# Nanobody replacements against the KH-like domain of Der

The target is the KH-like domain of the GTPase Der from Marinobacter nauticus.

Target sequence: SKWPTNRLTAILQDAVAQHQPPMVHGRRIKLRYAHQGGSNPPVVVVHGNQVDSLPGAYKRYLENTFRKVLKVVGAPIRFEFKSGE

Starting nanobody, numbered sequentially: QVQLVESGGGLVQPGGSLRLSCAASGFTISDNPMSWVRQAPGEGFEWVSSIFIAGATLDGDSAKGRFTTSRDDAKNTLYLQMSNLQPEDTGVYYCATSKFGFGRFIAESWGQGTQVTVSS

Folding the sequences together gives this model.
Amino acid sequence: SKWPTNRLTAILQDAVAQHQPPMVHGRRIKLRYAHQGGSNPPVVVVHGNQVDSLPGAYKRYLENTFRKVLKVVGAPIRFEFKSGE
Amino acid sequence: QVQLVESGGGLVQPGGSLRLSCAASGFTISDNPMSWVRQAPGEGFEWVSSIFIAGATLDGDSAKGRFTTSRDDAKNTLYLQMSNLQPEDTGVYYCATSKFGFGRFIAESWGQGTQVTVSS
Repeated sequence: SKWPTNRLTAILQDAVAQHQPPMVHGRRIKLRYAHQGGSNPPVVVVHGNQVDSLPGAYKRYLENTFRKVLKVVGAPIRFEFKSGE
Repeated sequence: QVQLVESGGGLVQPGGSLRLSCAASGFTISDNPMSWVRQAPGEGFEWVSSIFIAGATLDGDSAKGRFTTSRDDAKNTLYLQMSNLQPEDTGVYYCATSKFGFGRFIAESWGQGTQVTVSS
């Protein structure tokens, strides 16, 4: 893959430390790790609990952070958010 | 291997300014959160400021309004611009790789430091 899991997870943790996910229904959304799910196009997969409840604005914040750090602004990259494990 | 070399310290009068540099080698500076930490004579270490991987900064109470942390990724160098320096700012300033945990930045790999002395 193009990006190692530890690098993608570090970017995720950095983004969360800067701006935590909102509470939804009194519960904290937890984002645990990220990895690459494909390469043509690149896919960044974010795992956590309750990610179905993330507001669209927060998803855009994460996506923009990844695009900025990975230097892929203006290039196709896909994001997937998966609940559980 | 990972090396961090601080420079730019010196003797200044109160109210003066200094810019510290931290040249990094053996790793890419923008892949890590980075921190400035200082130690006054006979004291423990004090966190000064940090920069996130994405480039935003977080300042400790001693730095707010007076110090600015920045990073030049092309030169693999971290900077601390200090203004309105006071005798209480005297100490050895270190740059460090860091991680965010337990609500704070935790320094991991350190440079050897650069001396800042603020005296009349």

All structures and binding effects here, however plausible, are computed predictions and not measurements.

## F52→L

Q: In the nanobody's CDR2, F52 packs against target D14, A17 and Q18. What does F52→L do?

A: The variant is predicted to bind far worse, with no reliable pose. In this setting, leucine may cover too little of the helix surface under the ring. The starting design remains the template, on which variants are built and against which they are judged.

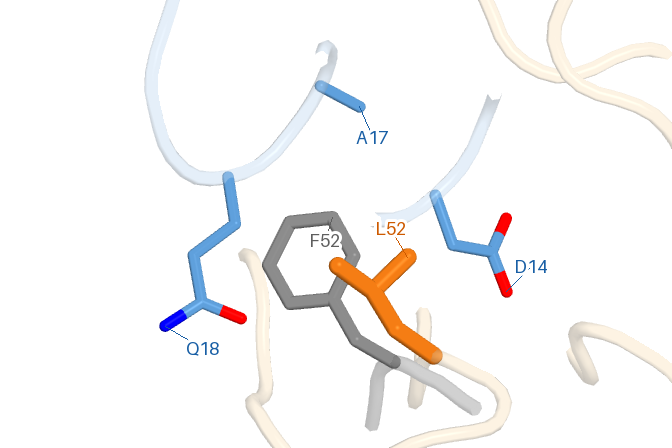
F52→L beside target D14, A17 and Q18, with the old side chain gray, the new one orange and target residues blue. Here and below, any dashes link polar atoms that lie close in one sampled model; the text goes by what most predictions agree on, which may be fewer bonds.

## G101→I

Q: G101, in CDR3, has no steady contact with the target. How does G101→I fare?

A: Predicted binding is much worse, and the pose becomes uncertain. Contacts do not explain this, though the loop may need glycine's flexibility.

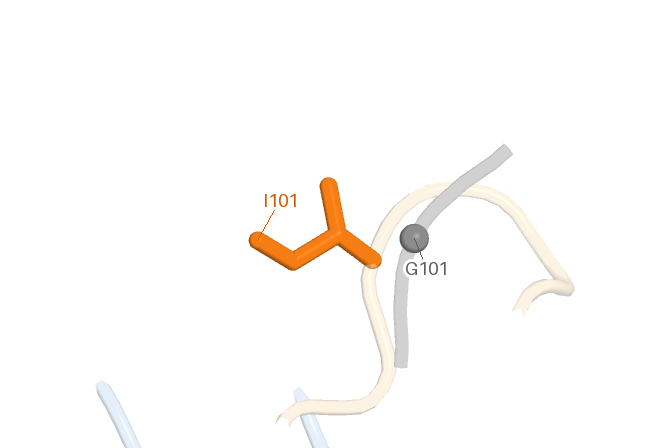
G101→I laid onto the template's pose, with no target residue close enough to draw.

## P33→D, I53→V and A54→Y

Q: P33 in CDR1 grazes target D14. In CDR2, I53 packs against A10, D14 and V69, its backbone hydrogen-bonding to D14, while A54's backbone bonds to D14 and K68. What follows from P33→D, I53→V and A54→Y?

A: This variant is predicted to bind far worse and has no dependable placement. Aspartate could repel D14, valine could underfill its site or tyrosine could crowd the helices; the effects cannot be separated.

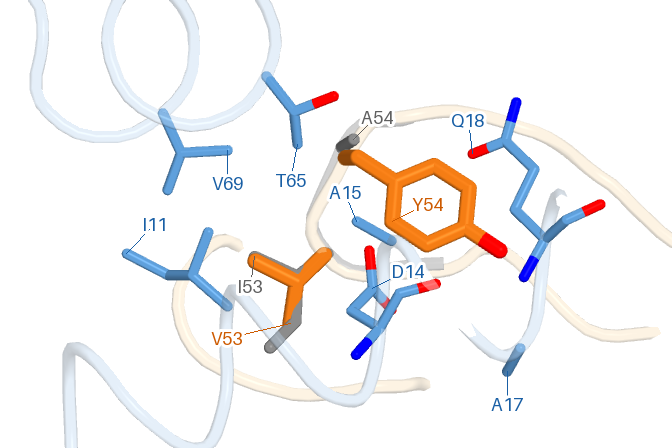
A54→Y and I53→V laid onto the template's pose, near target D14, Q18, T65 and V69.

## F52→M

Q: What if F52→M puts a flexible chain where the ring meets target D14, A17 and Q18?

A: Much worse binding is predicted, without a settled pose. Like leucine, methionine seems unable to substitute for the ring when nothing else changes.

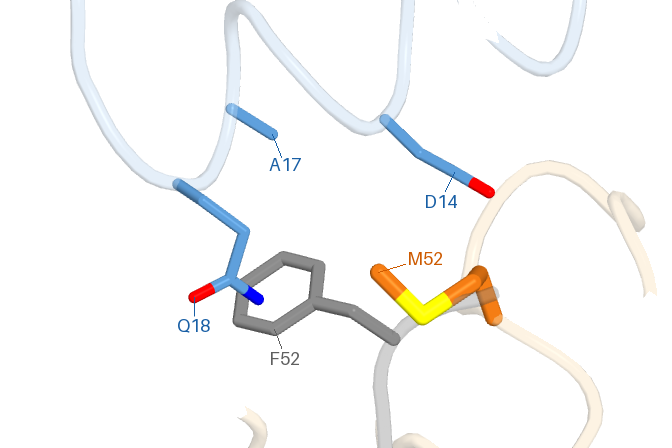
F52→M beside target D14, A17 and Q18.

## I53→G

Q: I53 lies against target A10, D14 and V69. What is the effect of I53→G?

A: The variant is predicted to bind far worse, and its position is unclear. Glycine could still offer a backbone hydrogen bond, so the likely cause is lost hydrophobic packing or a looser loop.

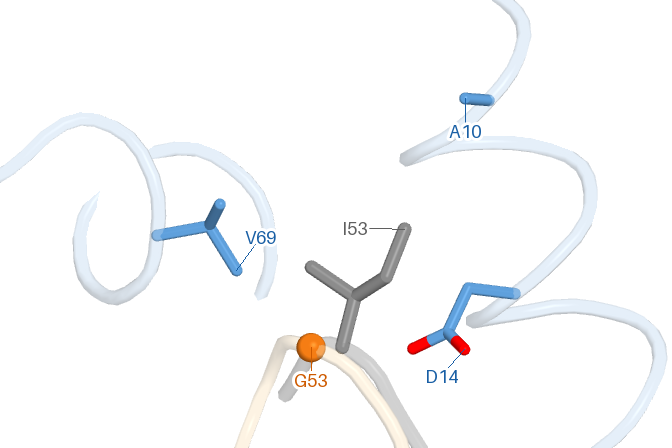
I53→G laid onto the template's pose, with target A10, D14 and V69.

## D31→P, I53→D and F100→W

Q: D31 in CDR1 forms a salt bridge with target R7, I53 packs on A10, D14 and V69, and F100 in CDR3 touches A17. How do D31→P, I53→D and F100→W combine?

A: Predicted binding is far worse, with no trustworthy pose. Losing the salt bridge and placing an acid beside D14 are both plausible causes, but neither is isolated.

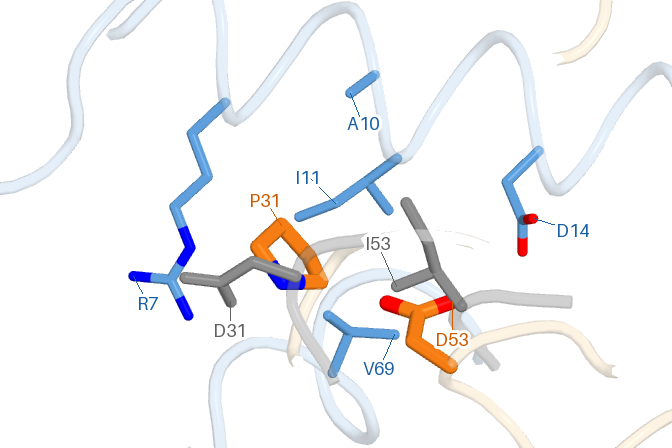
I53→D and D31→P laid onto the template's pose, near target R7, A10, D14 and V69.

## F52→E

Q: Does F52→E suit the ring's site on target D14, A17 and Q18?

A: It is predicted to bind much worse, and no convincing pose emerges. Glutamate gives up the nonpolar surface and probably repels D14. The template stays unchanged.

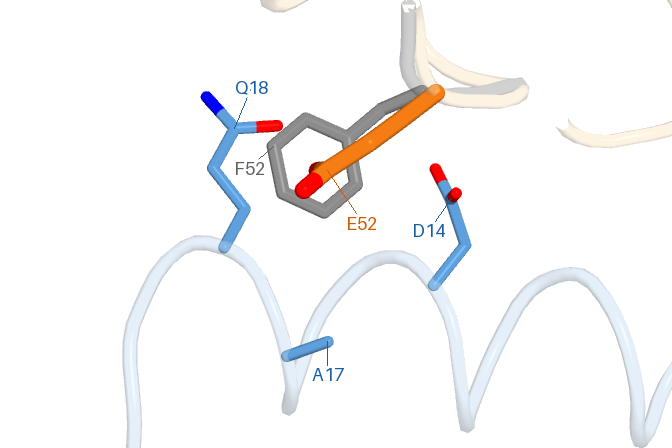
F52→E laid onto the template's pose, with target D14, A17 and Q18.

## P33→S, F52→L and F100→W

Q: P33 brushes target D14, F52 covers D14, A17 and Q18, and F100 touches A17. What comes of P33→S, F52→L and F100→W?

A: The variant is predicted to bind better and becomes the template. S33 hydrogen-bonds to D14, L52 packs against D14 and Q18, and W100 spans Q13 and A17. The nanobody's L58 gains contact with A17, while A54 loses its backbone bond to D14.

Since F52→L alone is unfavorable, its effect evidently depends on its neighbors. The new hydroxyl and larger indole may compensate for the smaller leucine, though neither can be credited individually.

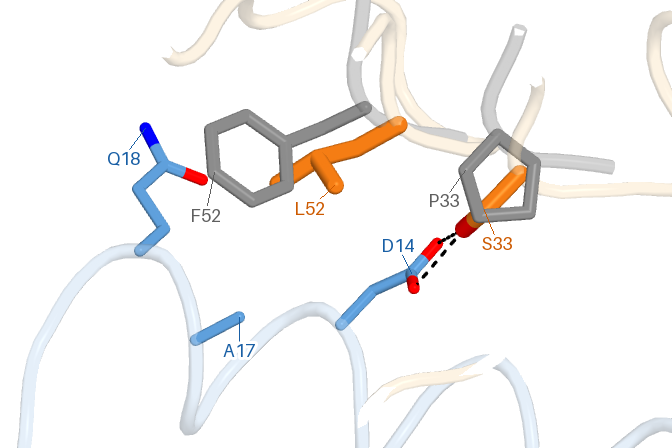
F52→L and P33→S beside target D14, A17 and Q18.

## L58→P

Q: In the new template, L58 of CDR2 rests on target A17 and Q18. What does L58→P do?

A: The prediction is for far worse binding. P58 makes no steady target contact, and S33 loses its bond to D14. Proline probably both shortens the side chain's reach and distorts the backbone.

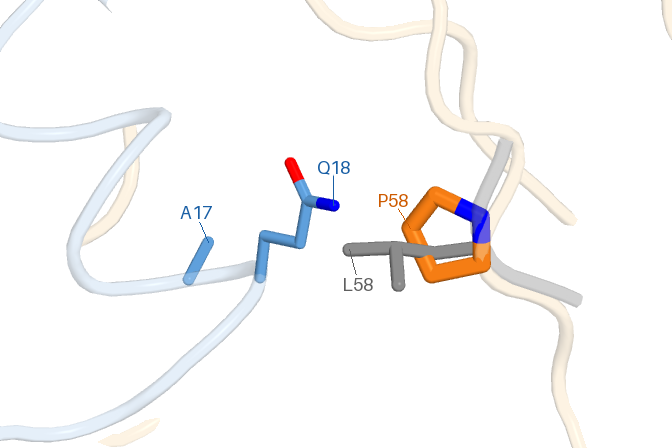
L58→P near target A17 and Q18.

## I53→Y

Q: I53 still packs against target A10, D14 and V69. How does I53→Y compare?

A: It is predicted to bind much worse, with no reliable placement. As glycine is also unfavorable, this site seems to need a particular size and shape.

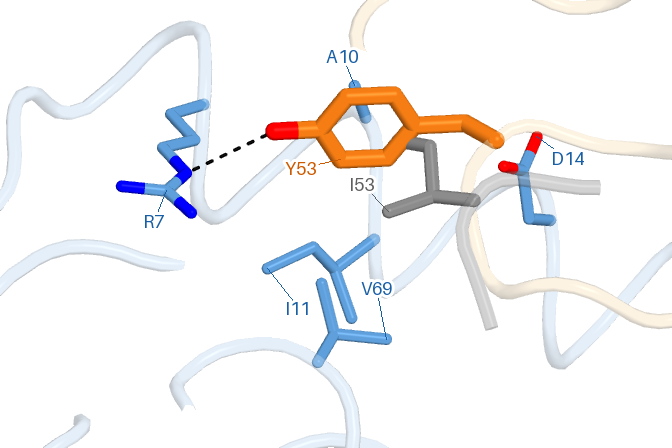
I53→Y among target R7, A10, I11, D14 and V69.

## A54→G, L58→R and F105→D

Q: A54's backbone bonds to target K68, L58 packs on A17 and Q18, and F105 in CDR3 touches A17. What happens with A54→G, L58→R and F105→D?

A: Binding is predicted to be far worse, and the pose is unresolved. Two nonpolar contacts with A17 become charged while CDR2 gains flexibility; any of these might be responsible.

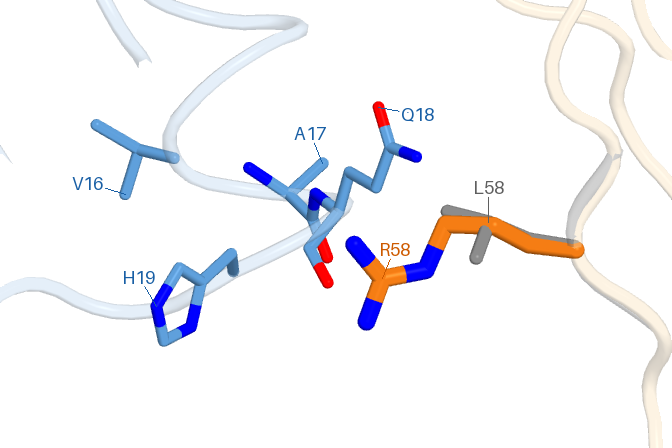
L58→R laid onto the template's pose, near target V16, A17, Q18 and H19.

## S33→M, L52→F and W100→Y

Q: S33 bonds to target D14, L52 packs on D14 and Q18, and W100 meets Q13 and A17. How do S33→M, L52→F and W100→Y fare?

A: The variant is predicted to bind far worse and lacks a dependable pose, despite regaining the original F52. Methionine cannot supply serine's hydrogen bond and tyrosine is smaller than tryptophan, but their shares are unknown.

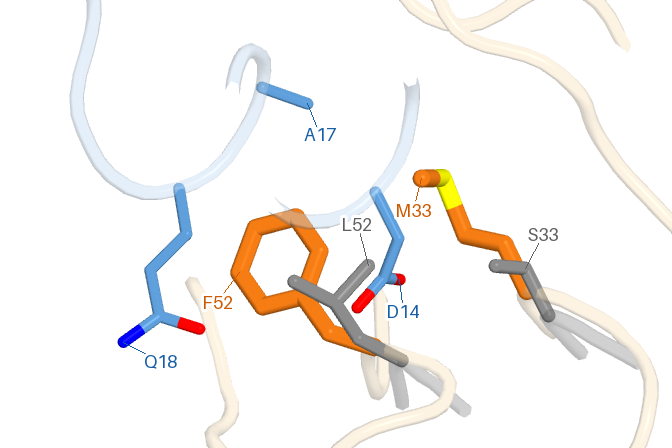
L52→F and S33→M beside target D14, A17 and Q18.

## S33→Y

Q: S33's hydroxyl can donate a hydrogen bond to target D14. What about S33→Y, which also carries a hydroxyl?

A: Much worse binding is predicted, with no clear pose. The ring probably holds its hydroxyl too far out and crowds the helix.

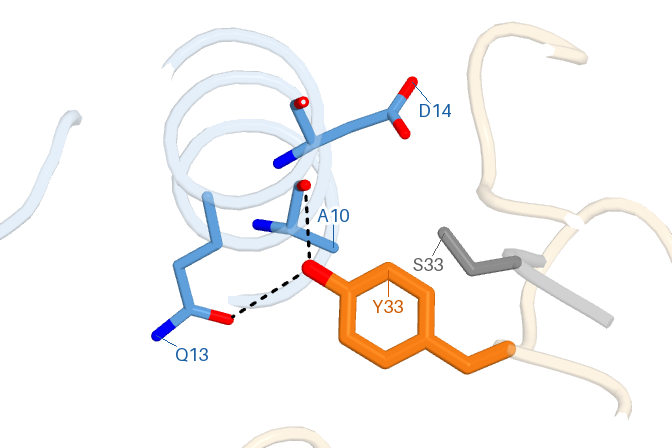
S33→Y near target A10, Q13 and D14.

## S33→R

Q: What if S33→R exchanges serine's bond to target D14 for a positive charge?

A: This variant is predicted to bind far worse, and its placement is uncertain. Arginine could in principle pair with D14, so limited room is the likelier explanation. The template keeps S33.

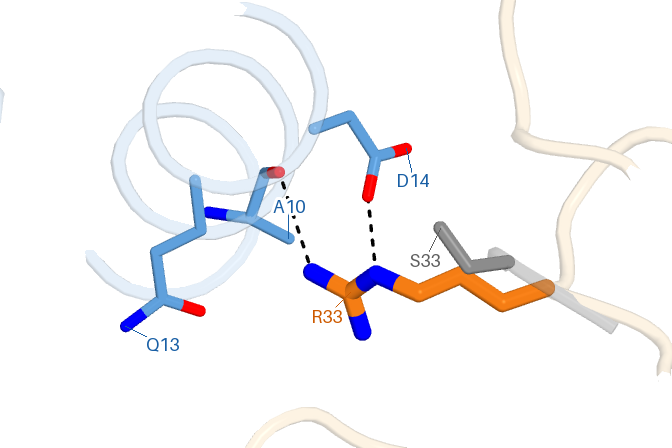
S33→R near target A10, Q13 and D14.

## A54→M

Q: A54 holds target K68 through a backbone hydrogen bond. What does A54→M do?

A: It is predicted to bind better and becomes the template. M54 keeps that bond and adds packing against D14 and T65, while the nanobody's A56 now touches Q18. The flexible chain appears to fill space between the helices that alanine leaves empty.

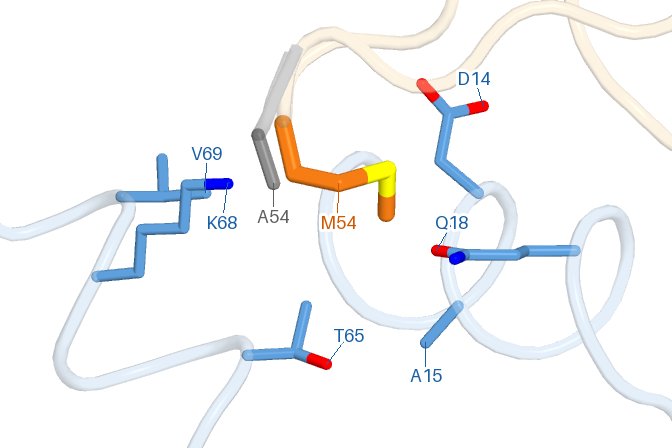
A54→M among target D14, A15, Q18, T65, K68 and V69.

## A107→F

Q: A107, in CDR3, makes no steady target contact. How does A107→F fare?

A: Better binding is predicted, and the replacement joins the template. F107 has no steady contact either, and F105 loses its packing on target A17. Contacts do not explain the gain; the ring might help shape CDR3.

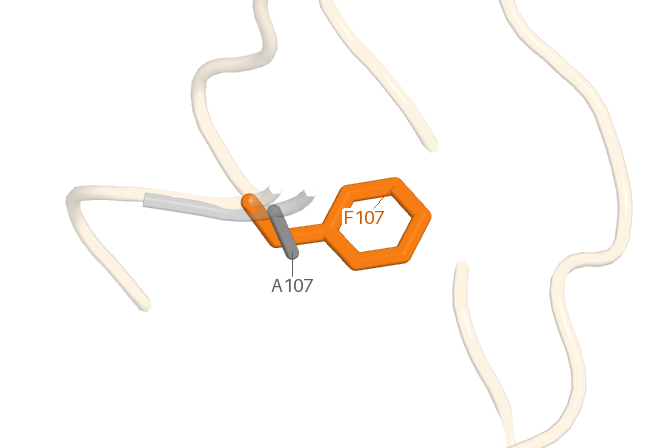
A107→F, with no target residue close enough to draw.

## D31→K, I53→M and K99→L

Q: D31 now only grazes target R7, and K99 in CDR3 brushes Q13. I53 packs against A10, I11, D14 and V69, with its backbone bonded to D14. What follows from D31→K, I53→M and K99→L?

A: The variant is predicted to bind far worse, without a credible pose, so the template stands. Lysine may repel R7, or methionine may fit less snugly than isoleucine, but no replacement is isolated.

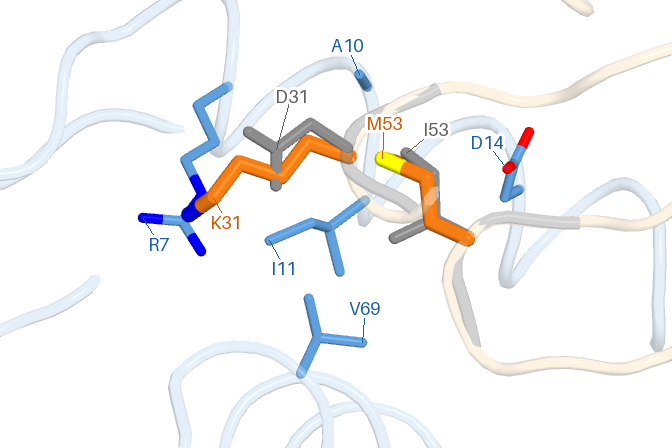
I53→M and D31→K laid onto the template's pose, near target R7, A10, I11, D14 and V69.

## What this target wants from a binder

The best design carries P33→S, F52→L, A54→M, F100→W and A107→F. It is predicted to bind far better than the start, with a confidently modelled interface.

Final nanobody: QVQLVESGGGLVQPGGSLRLSCAASGFTISDNSMSWVRQAPGEGFEWVSSILIMGATLDGDSAKGRFTTSRDDAKNTLYLQMSNLQPEDTGVYYCATSKWGFGRFIFESWGQGTQVTVSS

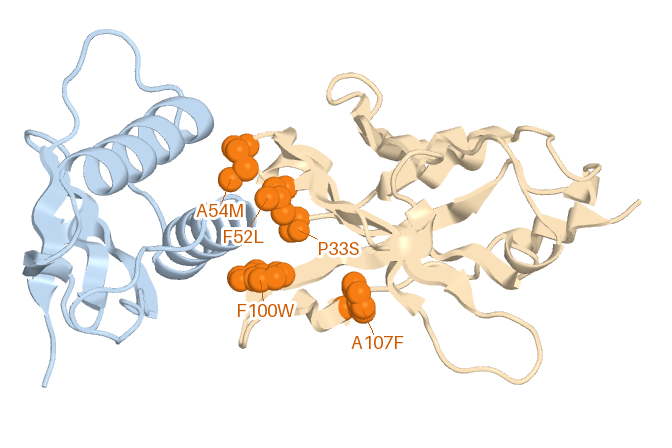
The final complex, with the target pale blue, the nanobody pale orange and side chains that differ from the start as orange spheres.

The predictions favor nonpolar packing across the target's helices, carried mainly by CDR2. Keep I53, which sits against target A10, I11, D14 and V69 and bonds to D14 through its backbone. At nanobody position 54, flexible methionine reaches D14 and T65 while preserving the backbone bond to K68. L52, A56 and L58 together cover target D14, A17 and Q18, and the large W100 of CDR3 spans Q13, V16 and A17.

Leucine at 52 is favored only in the company of S33 and W100. Position 33 appears to need a small side chain such as serine, although its bond to D14 is not among the final design's main contacts. Away from direct contact, the predictions favor G101 and F107.

They argue against glycine or tyrosine at 53, bulky residues at 33, proline at 58 and an acid at 52, beside the target's own acidic D14.